Editing a nanobody against osmotically inducible protein C

Our target is osmotically inducible protein C from Bacillaceae, possibly just one domain of it: MNFTMNKNSFSTQLEYGELTISGDETEGFRPFQLLVSAVAVCSGSVFRQIIDKKRISYKDIHISTTVIRDQEQSNKITDITVHFQLIGMNTSEDTIKKVMELTKRNCPIVQSVKDSIRVEETFELIAE

We start from this nanobody binder, with residues numbered sequentially along each chain: QVQLVESGGGLVQAGGSLRLSCAASGRTSDTGVMGWFRQAPGKEREFVAAILWFVGTTYYADSVKGRFTISRDNAKNTVYLQMNSLKPEDTAVYYCAAGGEFQIGSGRIDAAYWGQGTQVTVSS

Folding the sequences together gives this model.
């Protein structure tokens, strides 16, 4: 990847389009949020692939994140919780727990950060 | 959207106990951390305690470890702060906070939602 400096940001051209990154949220996407997004969406994509392979029906999947940062360690991210709201998912909680374990194990981004960031994955089943 | 209502503050003698409550309404999944901050007169607001709502992990400032306990009641969308062995240095306005991110340790605090605060006064 190659990054070009702008006044208050850096930009790179990726296959999907230009990505502009800045610590100032008015000038680009913040690096911290990109890291959290990578963890969340990697988990979400792996989870969905496993669910689809098991032929489990569902209406939707919503993902939210909770982050703890430690100011005494340069605002390092110490914890990321990835919370899944599983809408209309037609299976048992025990099955979802097993799928969550597989998701964590098979997500390359979670595996890449697990020794420095505590990543937890949680869920709730929502009727539709 | 999210509203936080603190209760349980008051006047107490040193060595005494108080229990603060914070009832949340309108919470969504993106408010996955709740906690307590405090501000003494003439000082900056400081972190006291936090709980990760979905996993139950707790965090405490060094100054309150072993004396304060944060807990939650999922059914009531409420967090509690049990404050034991209170000291005059604990005198402050205590604020409930919620959001998708807390910064812990000594320093500045970013939370999406704040309560109005409840006064805790510890007399010597």

Every structure and outcome here is a computed prediction, and nothing has been measured.

Round one edits the binder's CDR3 with Ile104Arg. Predicted affinity rises, and this design becomes the incumbent, the best so far, on which we build. Like isoleucine, arginine rests against target Ile68 and hydrogen-bonds backbone to backbone with target Arg69 and Gln71. Its packing against target Asp70 drops out, as does binder Val55's against target Glu120, so the contacts leave the gain unexplained.

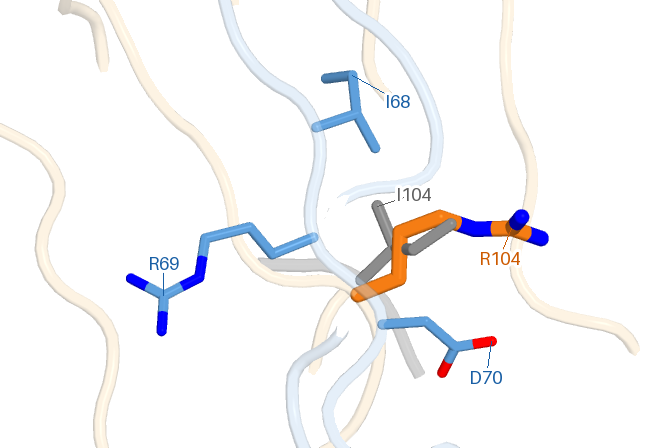
Ile104Arg beside target Ile68, Arg69 and Asp70, with the old side chain gray, the new one orange and target residues blue. The close-ups each come from a single predicted structure, whose polar contacts are dashed; the text follows the consensus of the predictions, so the two can differ.

Round two tries Val55Asn in CDR2, which ranks about the same, so the incumbent stays. Asparagine keeps valine's contact with target Thr122 and adds a hydrogen bond to target Glu120. Losses elsewhere, including binder Ser29's bond to target Ser64, may offset that.

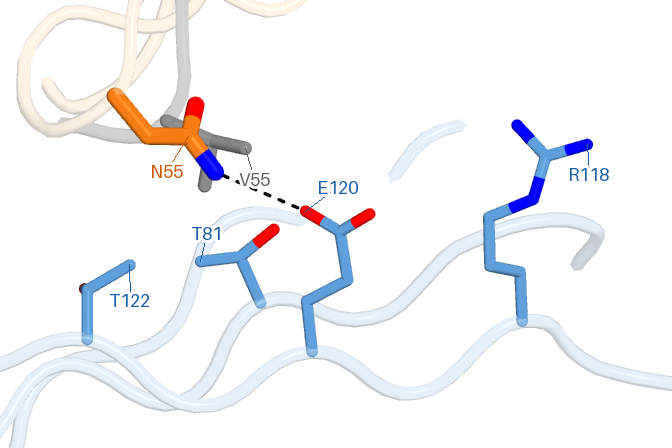
Val55Asn with target Thr81, Arg118, Glu120 and Thr122.

In round three, Gly32Ala in CDR1 makes predicted affinity fall sharply. Glycine only grazes target Thr66, and with alanine the binder cannot be placed reliably. Perhaps the loop needs a backbone shape that glycine adopts most easily.

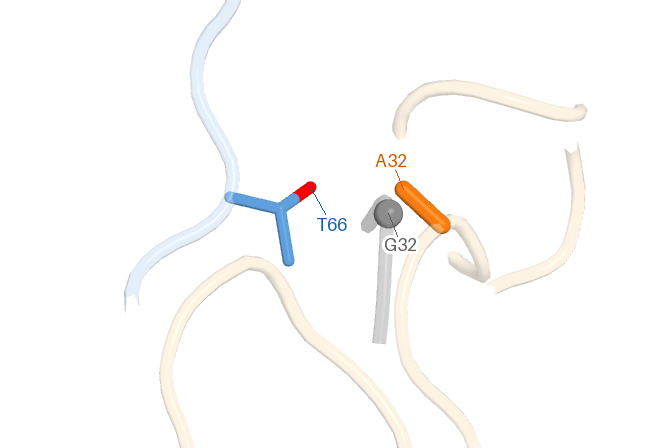
Gly32Ala near target Thr66.

Round four combines Tyr59Arg in CDR2 with Gly107Lys in CDR3, and ranks far worse. The tyrosine lies against target Ile68 and hydrogen-bonds to target Asp79, while the glycine brushes target Gln71. Neither new positive side chain finds a lasting partner, and we cannot divide the blame between them.

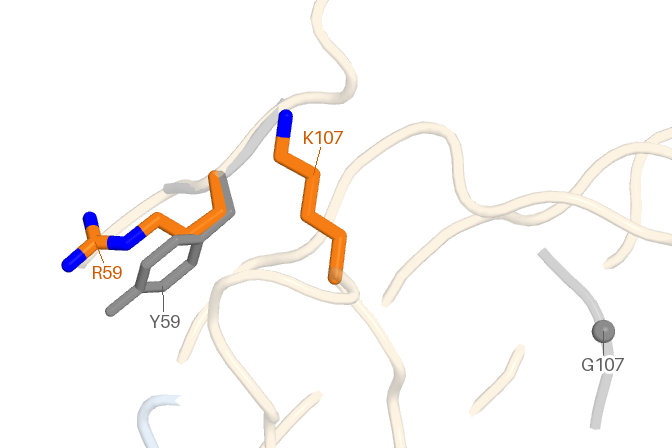
Tyr59Arg and Gly107Lys, with the old binder laid onto the new pose.

Round five pairs Gly107Ser and Ile109Tyr in CDR3, and is expected to reduce affinity greatly. Both original residues merely skim target Gln71, yet the edited binder has no dependable binding position. Added bulk may disturb the loop, though either edit could be responsible.

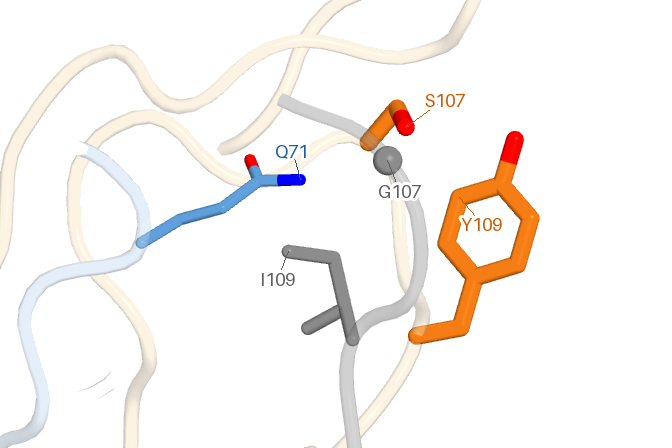
Gly107Ser and Ile109Tyr near target Gln71.

With Tyr59Ile in round six's neighboring loop left aside, the edit is Gly32Q.

Round six makes the CDR1 edit Gly32Gln, and predicted affinity falls. Glutamine gains a hydrogen bond to target Ser64, but neighboring binder Val33 loses its packing against target Thr66. Since the smaller alanine fares even worse, size alone is an unlikely cause, and the loss of glycine's flexibility fits better.

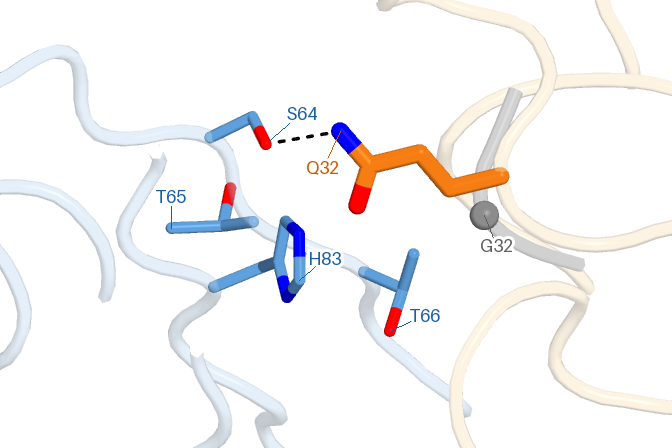
Gly32Gln with target Ser64, Thr65, Thr66 and His83.

Round seven, Tyr59Ile in CDR2, leaves predicted affinity about level, and we keep tyrosine. Isoleucine gives up the hydrogen bond to target Asp79 and hardly reaches target Ile68, while binder Gln103 picks up a bond to target Asn75. Tyrosine's contacts seem dispensable, so their loss alone probably does not explain round four.

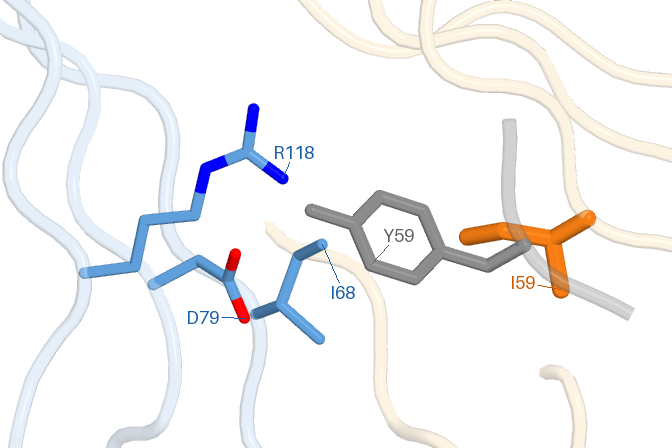
Tyr59Ile with target Ile68, Asp79 and Arg118.

Round eight brings Gly107Asp in CDR3, which ranks alongside the incumbent and is not kept. Glycine's faint contact with target Gln71 gives way to no steady contact at all. Binder Tyr59 leaves target Asp79, and binder Gln103 again reaches target Asn75. So this position can accept something other than glycine.

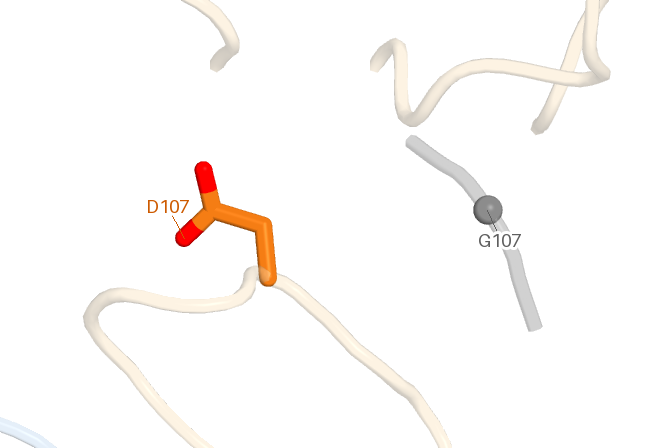
Gly107Asp, with the old binder superimposed on the new pose.

For round nine the edit is Leu52Phe in CDR2, and predicted affinity falls steeply. Leucine nestles against target Ile68, whereas phenylalanine yields no trustworthy complex. Both are hydrophobic, so the likely trouble is fitting a larger, rigid ring.

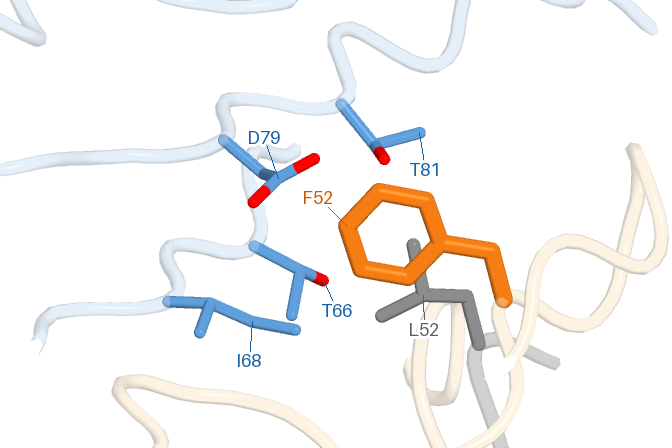
Leu52Phe with target Thr66, Ile68, Asp79 and Thr81.

Round ten, Gly100Lys in CDR3, is expected to enhance affinity, and Lys100 joins Arg104 in the incumbent. Lysine simply keeps glycine's backbone hydrogen bond with target Val67. Elsewhere, binder Val55, Phe102 and Gln103 gain contacts with target Glu120, Ile68 and Asn75 respectively, while binder Val33 and Tyr59 lose some. The benefit may therefore be indirect, arising from how the loops settle.

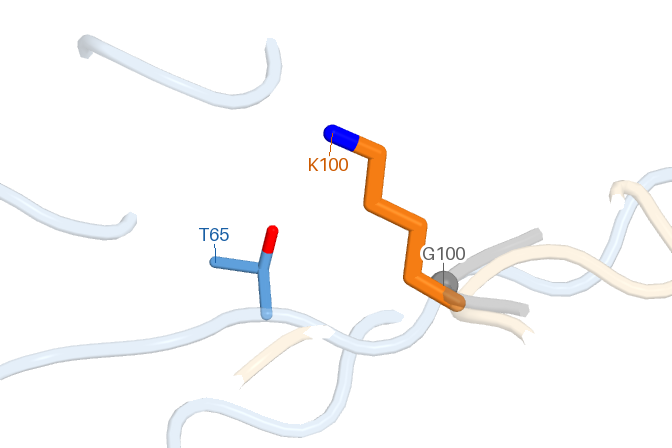
Gly100Lys near target Thr65.

In round eleven, Thr57Asp in CDR2 makes little difference to the ranking, and the incumbent stands. Threonine has no stable partner here, while aspartate forms a salt bridge with target Arg118. The cost of pulling water away from those charges may cancel their attraction.

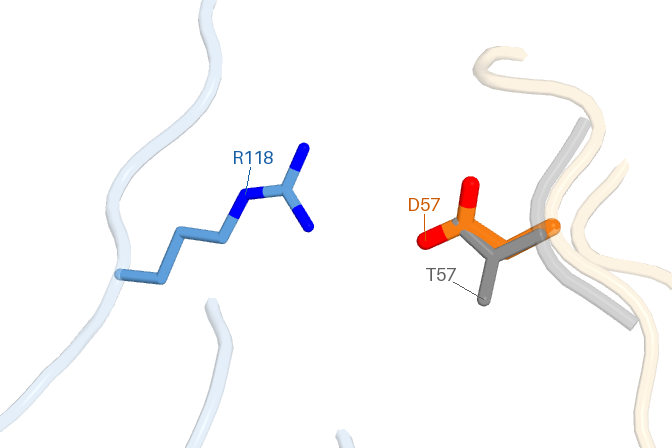
Thr57Asp beside target Arg118.

Round twelve combines the reversal Lys100Gly with Arg104Ser, and ranks worse. The backbone bond to target Val67 survives. But the incumbent's Arg104 packs against target Ile68 and Asp70, by now salt-bridging the latter, and serine loses all of this along with the backbone bond to target Gln71. Serine may be too short, although undoing round ten could also explain the drop.

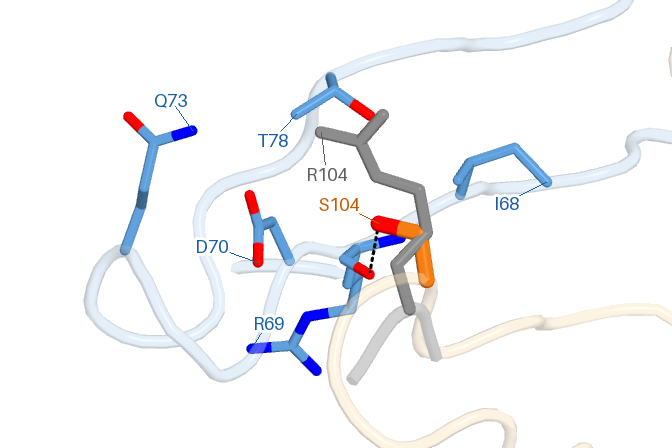
Arg104Ser with target Ile68, Arg69 and Asp70.

Round thirteen introduces Phe54Tyr in CDR2 and Arg104Lys in CDR3. Predicted affinity holds steady, and neither is carried forward. Tyrosine sits on target His83 and Thr122 as phenylalanine does. Lysine preserves arginine's packing and backbone bonds without the salt bridge to target Asp70, suggesting that this bridge is optional.

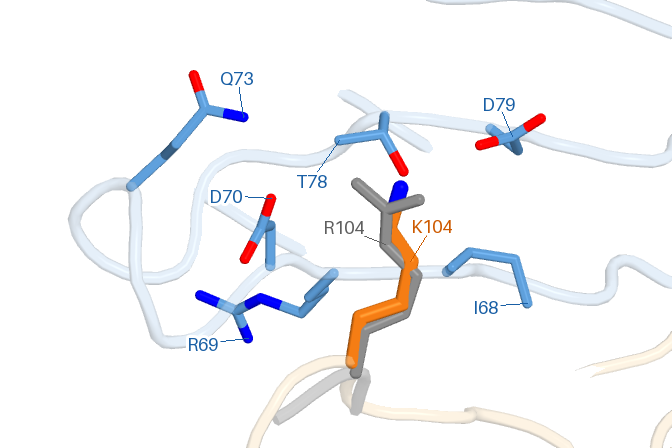
Arg104Lys with target Ile68, Arg69, Asp70 and Asp79.

Gln103Gly, in CDR3, is round fourteen, and it is expected to reduce affinity. Glutamine leans on target Gln71 and hydrogen-bonds to target Asn75, while glycine just brushes target Arg69. Binder Arg104 also loses its backbone bond with target Gln71, so glutamine may help hold this stretch in place.

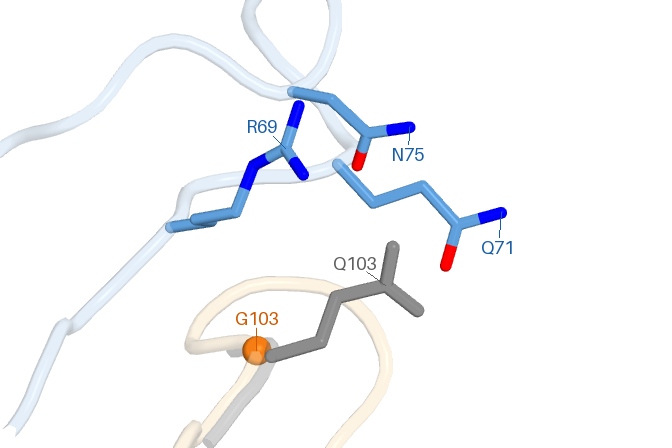
Gln103Gly with target Arg69, Gln71 and Asn75.

Round fifteen puts Gly32Tyr in CDR1 and Phe54Ser in CDR2, and ranks far worse. No credible arrangement of the complex emerges. The pair removes both the glycine near target Thr66 and the ring covering target His83 and Thr122, and either loss could matter.

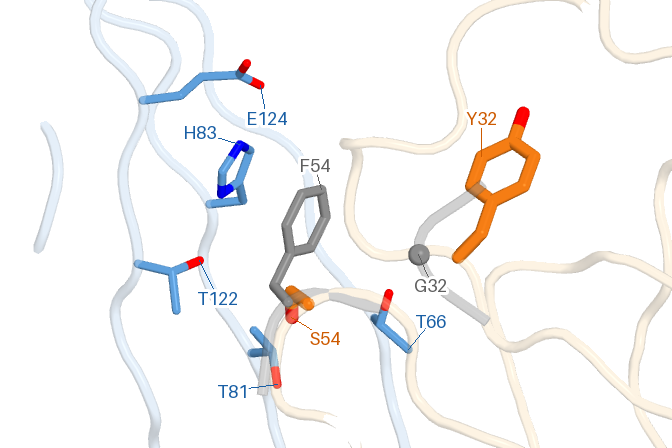
Phe54Ser and Gly32Tyr with target Thr66, His83 and Thr122.

In round sixteen we have Arg27Leu in CDR1 with Ser106Arg in CDR3, and predicted affinity falls a long way. Leucine cannot keep the salt bridge to target Glu124. The new arginine packs against and hydrogen-bonds to target Gln71, replacing serine's backbone bond there. The lost charge pair or the added bulk might be responsible, but neither edit is tested alone.

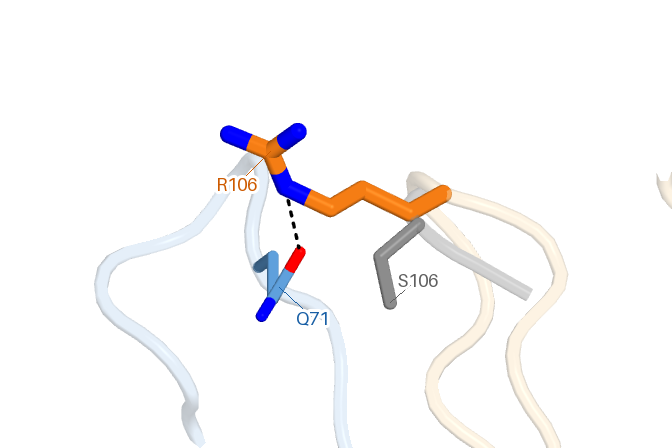
Ser106Arg beside target Gln71.

Round seventeen joins Thr57Asp in CDR2 with Glu101Asn in CDR3. Predicted affinity rises, and both enter the incumbent. Aspartate again bridges to target Arg118, though close to the like charge of target Asp79. Asparagine trades glutamate's salt bridge with target Arg69 for packing against target Val67 and a hydrogen bond to its backbone, while binder Lys100 loses its own bond there. Because Thr57Asp alone changes little, Glu101Asn seems to make the difference, by itself or together with it. A short, neutral amide may suit this strand's exposed backbone.

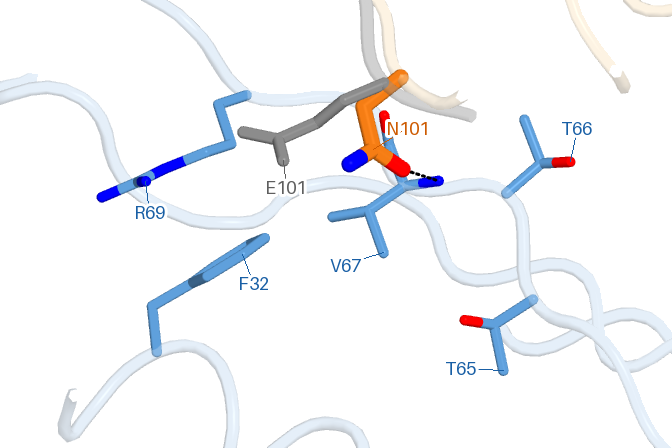
Glu101Asn with target Phe32, Val67 and Arg69.

The overall best design thus carries Thr57Asp, Gly100Lys, Glu101Asn and Ile104Arg. It ranks far better than the start, and its interface is predicted with moderate confidence. Here is its sequence: QVQLVESGGGLVQAGGSLRLSCAASGRTSDTGVMGWFRQAPGKEREFVAAILWFVGDTYYADSVKGRFTISRDNAKNTVYLQMNSLKPEDTAVYYCAAGKNFQRGSGRIDAAYWGQGTQVTVSS

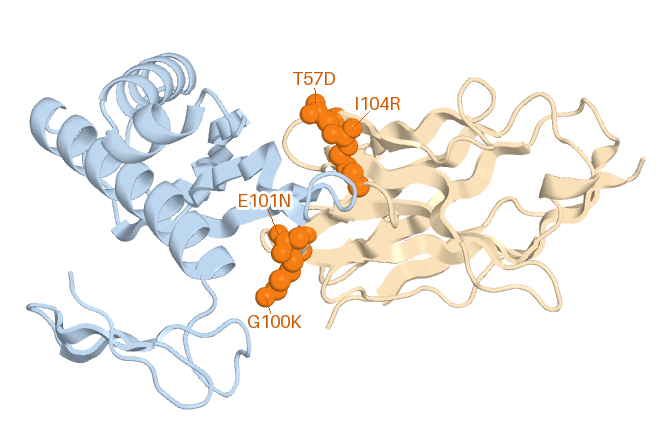
The whole final complex, with the target pale blue, the binder pale orange and side chains that differ from the start as orange spheres.

So what does this target want from a binder? The predictions favor a CDR3 running along target Val67 to Gln71, held by backbone hydrogen bonds from binder Phe102 and Arg104. Within that loop they favor lysine at 100, a small amide at 101, glutamine at 103 and a long, positive side chain at 104. In CDR2 they favor leucine at 52 against target Ile68, and probably an aromatic ring at 54 over target His83 and Thr122. Binder positions 55, 57 and 59 each allow some change, though an extra hydrogen bond or salt bridge need not raise predicted affinity.

The predictions argue against replacing binder Gly32, putting a ring at 52 or stripping the side chain from 103. More tentatively, since those edits come in pairs, they discourage losing binder Arg27 or adding large side chains at 106, 107 and 109.